The target was a beta-hydroxyacyl-ACP dehydratase from Neolewinella.

Target sequence: MHFINTLFTVKSQTLSAAGGNFLLAINAAHPIYRGHFPDNPITPGVCSLEIITQLAAAHYSGLEKPVEVESIKYLGFVNPLQTPEVTVEISISNLGGEDWRLRGTLSADQKPAVKMVAKYRVTSPTVNLKYHD

Starting binder sequence: MSELDRLLEELEAAKTPEERARAYRKLIRELAKEFGGKLSEEMIEEGVAQYLNAMNASDYPFR

All structures here were computed, and the effect of each mutation was inferred from those predictions rather than measured.

The first step was Q50N, in the binder's third helix, and the verdict was a predicted equivalent binder. Glutamine had rested against the target's Y74, and the shorter asparagine touched both Y74 and F77. The binder's Y51 lost its hydrogen bond to the target's H36. With no clear gain, the starting sequence remained the working design.

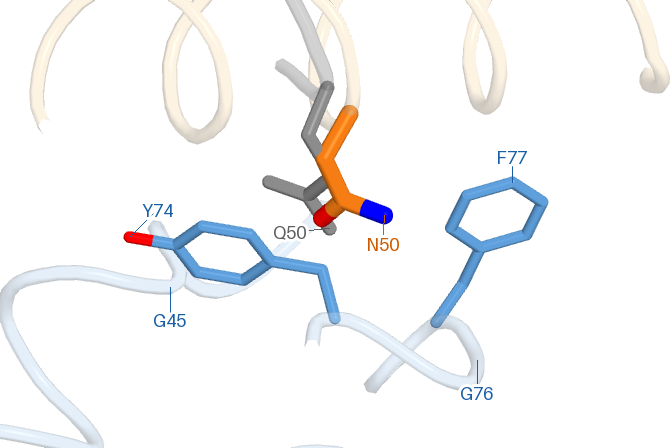
Q50N near the target's Y74 and F77, with the old side chain in gray, the new one in orange and target residues in blue. Each close-up shows one of several predicted models, with close polar atoms joined by dashes; only those that persist from model to model count as bonds in the text.

Next came K38V, in the loop between the binder's second and third helices, predicted to bind about as tightly as the working design. Lysine had touched the target's V67, while valine also reached P66 and E68. Hydrogen bonds appeared elsewhere, but the binder's L4 and L31 lost packing, so the changes may have canceled out. Lysine stayed.

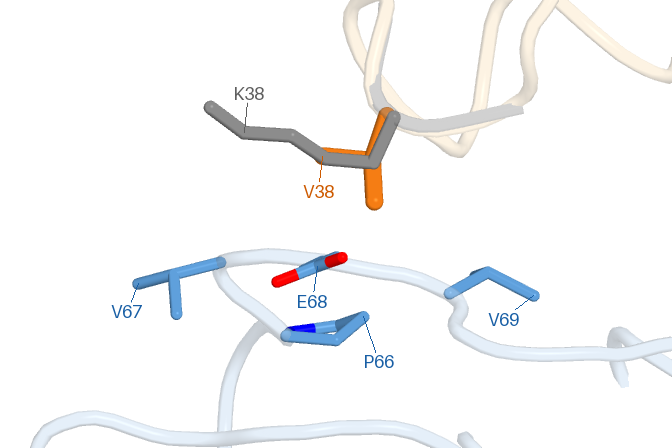
K38V beside the target's P66, V67 and E68.

Introduced into the third helix, G47D improved the predicted affinity. Glycine had only grazed the target's Y74. Aspartate packed against G45, V46 and Y74 and hydrogen-bonded to the backbone of G45 and V46. These residues begin a target helix, where free backbone NH groups welcome a carboxylate, which probably explained the gain. The binder's Q50 and Y51 also found backbone hydrogen bonds, to the target's G76 and G35 respectively. G47D entered the working design.

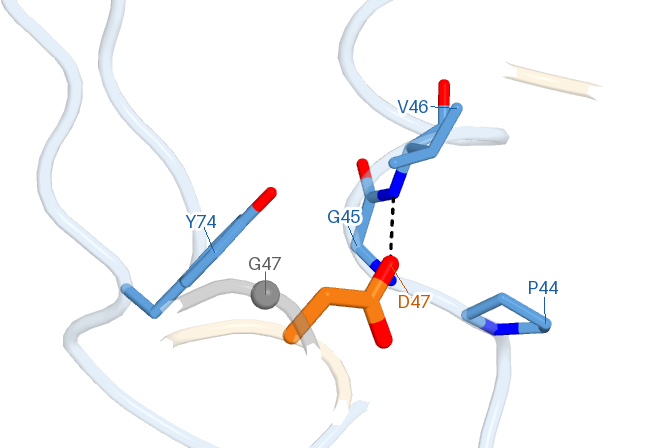
G47D with the target's G45, V46 and Y74.

E46M, one position earlier, seemed to leave the modelled affinity intact. Glutamate had lain against the target's Y74, and methionine added hydrophobic contact with I72. Packing around the target's V46 was reshuffled with no evident net benefit, and the mutation was set aside.

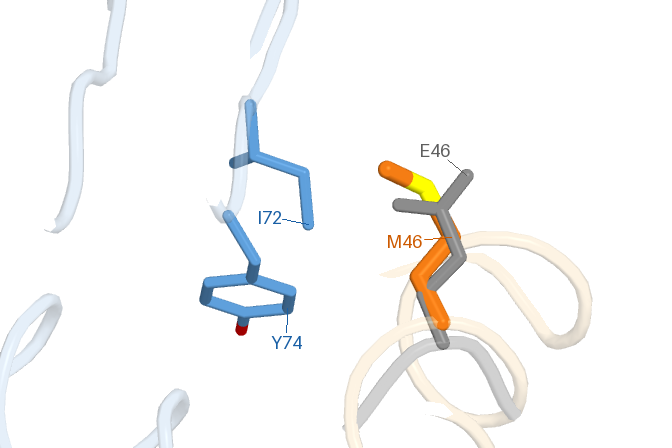
E46M next to the target's I72 and Y74.

For L8K, in the first helix, the prediction was an impaired binder. Lysine touched the same target residues as leucine, P31 and I32, but a charged side chain presumably suited this nonpolar patch less well. The binder's L4 and L31 also came away from the target's F3. Leucine was retained.

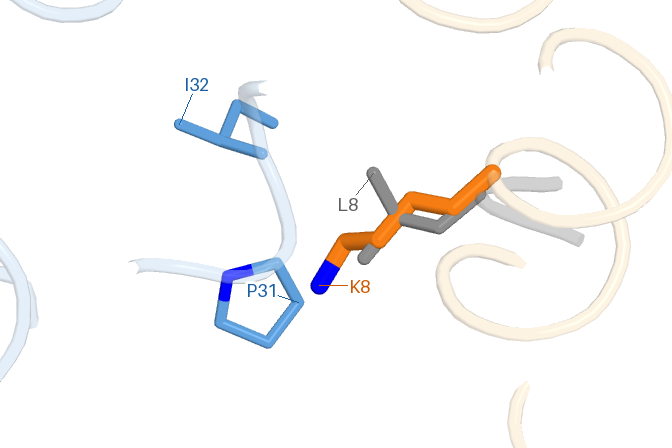
L8K against the target's P31 and I32.

The next step evaluated D47H, which was expected to bind far more loosely than the working design. Histidine touched the target's P44, G45 and Y74 and still hydrogen-bonded to the G45 backbone, but it lost aspartate's bond and packing with V46. A bulky, mostly neutral ring was probably a poor substitute for a compact carboxylate at the start of a helix. Aspartate stayed.

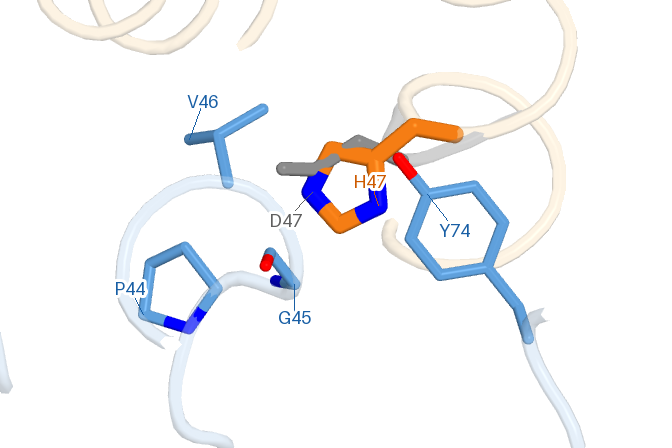
D47H among the target's P44, G45, V46 and Y74.

With M55H in the third helix, the computed affinity was conserved. Histidine kept methionine's packing on the target's H36 and F37, added I42, and hydrogen-bonded to the backbone of F37 and N40. New polar bonds must repay the cost of displacing water, which may be why these brought no clear advantage. The mutation was not adopted.

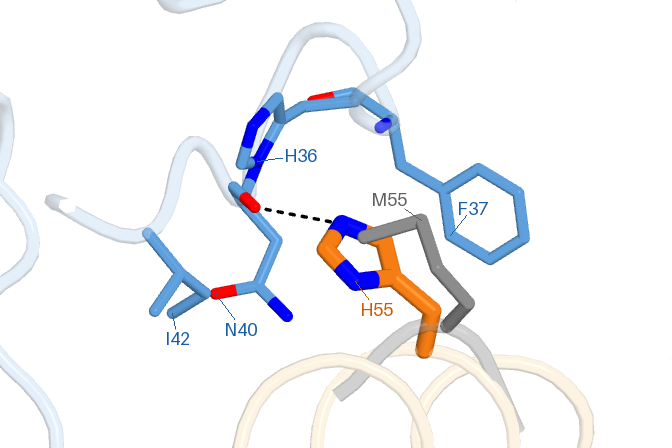
M55H with the target's H36, F37, N40 and I42.

I28Y, in the second helix, sharply diminished the predicted affinity. Like isoleucine, tyrosine packed on the target's V46, and it added a hydrogen bond to Y74. However, the binder's L39 and D47 lost contact with V46, and its L11 with G35. Crowding by the larger ring was possible, but similar shifts had been harmless in other steps, so the contacts did not fully explain the drop. Isoleucine remained.

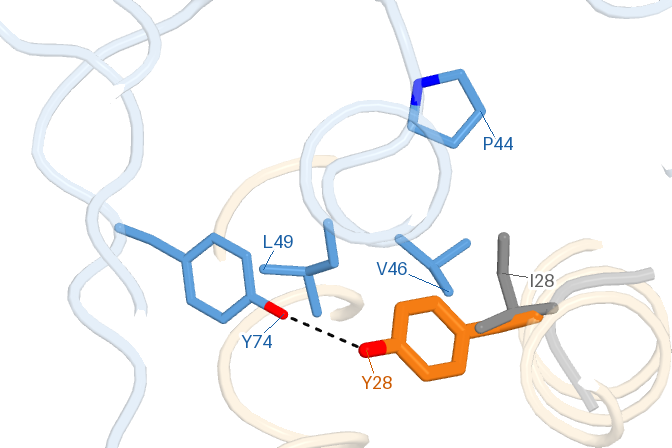
I28Y near the target's V46 and Y74.

The verdict on G37L, in the loop after the second helix, was a predicted improvement. Glycine had made no consistent contact, whereas leucine settled against the target's L49. The binder's F35 left L49 and gained F3, and the binder's E34 no longer sat close to the like-charged E50 of the target. Both the added hydrophobic packing and the relief of repulsion may have helped. G37L joined G47D in the working design.

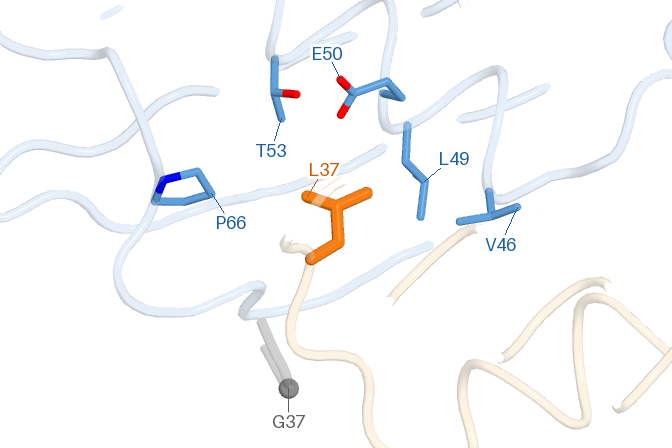
G37L near the target's V46, L49 and E50, with the old binder laid onto the new pose.

Q50F was then evaluated and was predicted to bind more loosely than this working design. Phenylalanine spread across the target's Y74, L75, G76 and F77, but could not make glutamine's hydrogen bond to the G76 backbone. The binder's Y51 also lost its bond to the target's G35. Since asparagine had been tolerated earlier, the site seemed to prefer a modest polar side chain to a large ring. Glutamine was kept.

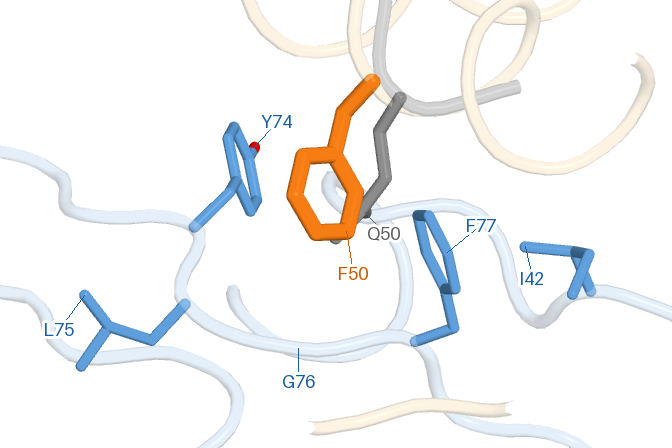
Q50F along the target's Y74, L75, G76 and F77.

Introduced into the same loop as L37, L39K severely compromised the predicted affinity. Leucine had packed on the target's L49 and V69, while lysine found no lasting contact. The binder's L37 and M43 lost their contacts with L49 and V69 respectively, suggesting that L39 held a small hydrophobic cluster together. The mutation was dropped.

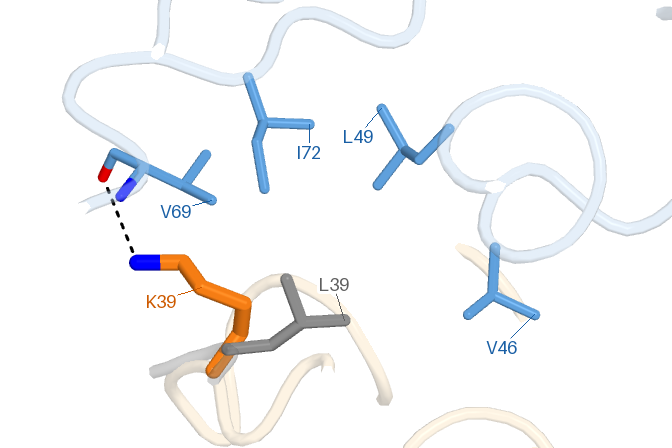
L39K near the target's L49 and V69.

F35L, at the end of the second helix, appeared to diminish affinity in the prediction. Phenylalanine had lain against the target's F3, V46, C47 and E50. Leucine kept only E50 of these and shifted toward H2 and I4, and the binder's L37 lost the target's L49. Being hydrophobic was apparently not enough, so phenylalanine stayed.

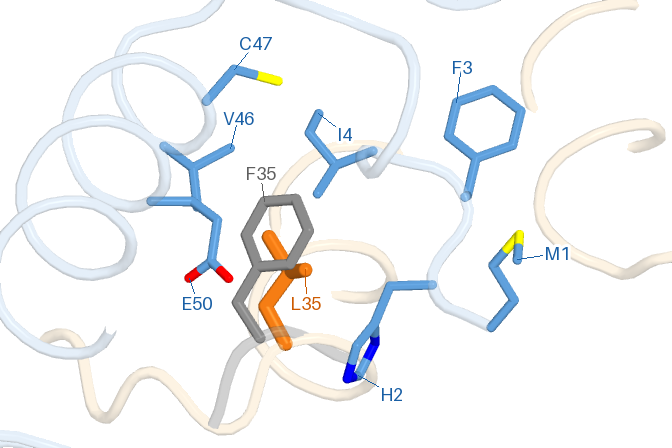
F35L among the target's H2, F3, I4, V46, C47 and E50.

F35N was likewise judged an impaired binder in the prediction. Asparagine hydrogen-bonded to the target's E50 and Q54 but gave up phenylalanine's packing on F3, V46 and C47. Both replacements had lost that same patch, which suggested that a broad aromatic ring was needed to cover it. F35 was again retained.

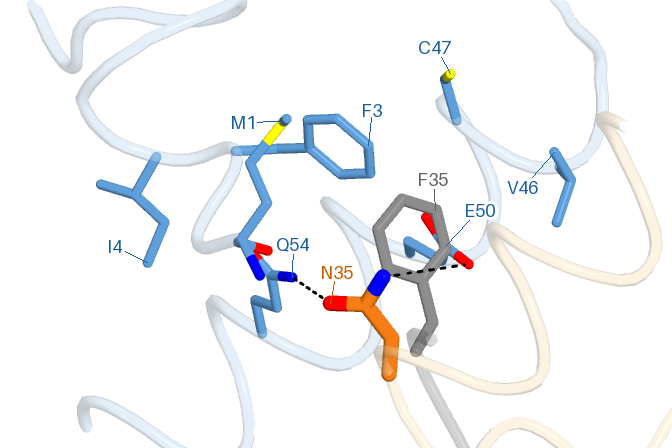
F35N with the target's F3, V46, C47, E50 and Q54.

The following step tested L39R, expected to bind much more loosely than the working design. Like lysine, arginine lost leucine's packing on the target's L49 and V69 and made no stable contact in return. The binder's M43 also slipped off V69 and S71. This nonpolar surface seemed to offer nothing to a long, positively charged side chain, and leucine stayed.

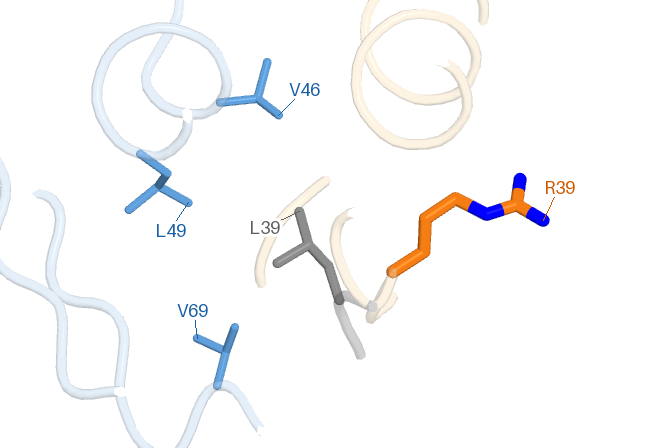
L39R near the target's V46, L49 and V69.

With L37A, the computed affinity was greatly compromised. Alanine lost leucine's contact with the target's L49 and merely brushed P66 and V69. The binder's F35 moved back toward L49 and T53, leaving F3 and C47. Together with the glycine result, this implied that leucine's bulk mattered, both for its own packing and for positioning F35. L37 was kept.

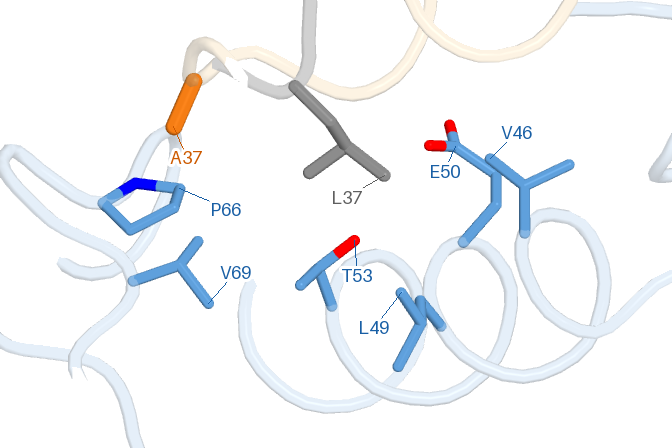
L37A near the target's L49, P66 and V69.

N53K, in the third helix, seemed to leave the predicted affinity unchanged. Asparagine had scarcely reached the target's F77, and lysine packed against it. The binder's Q50 lost its hydrogen bond to the target's G76, so either the changes balanced or neither mattered much. The mutation was not carried forward.

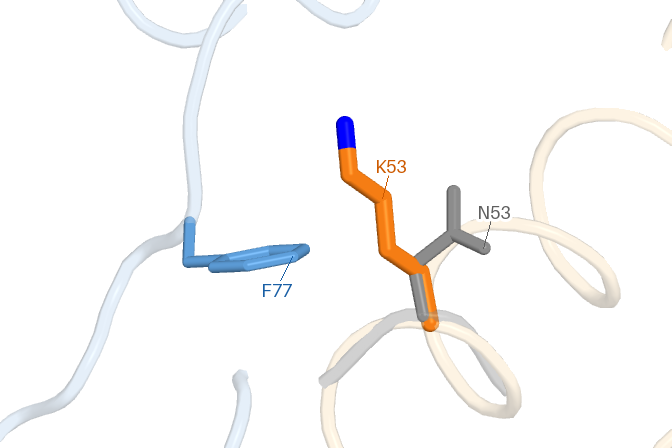
N53K beside the target's F77.

The best design overall therefore carried G37L and G47D. It was predicted to bind far better than the starting design, with a confidently modelled interface.

Final binder sequence: MSELDRLLEELEAAKTPEERARAYRKLIRELAKEFGLKLSEEMIEEDVAQYLNAMNASDYPFR

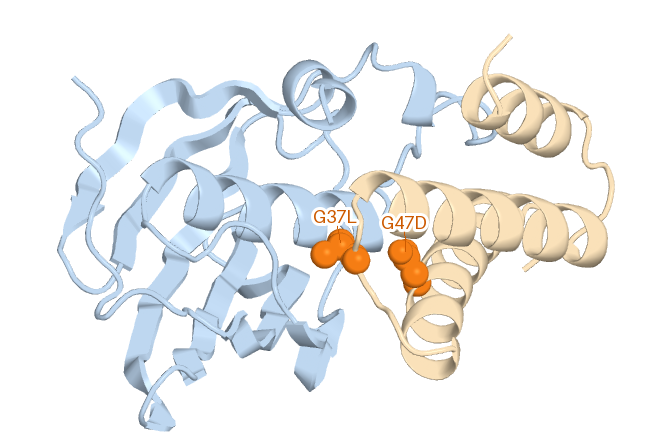
The final complex, with the target in pale blue, the binder in pale orange and the side chains changed by G37L and G47D as orange spheres.

For this target, the predictions favored a hydrophobic core of contacts with a well-placed polar anchor. The anchor was a compact carboxylate at binder position 47, bonded to the backbone of the target's G45 and V46. The core called for leucines at binder positions 37 and 39 over the target's L49 and V69, an aromatic ring at 35 over F3, V46 and C47, and a compact aliphatic side chain at 28 against V46. A nonpolar residue was preferred at binder position 8, against the target's P31 and I32, and an amide at 50, beside Y74 and F77.

The predictions disfavored positive charges at binder positions 8 and 39, smaller side chains at 35 and 37, and bulky rings at 28, 47 and 50. Binder positions 38, 46, 53 and 55 each tolerated the substitution tried, but their extra contacts brought no clear gain in predicted affinity.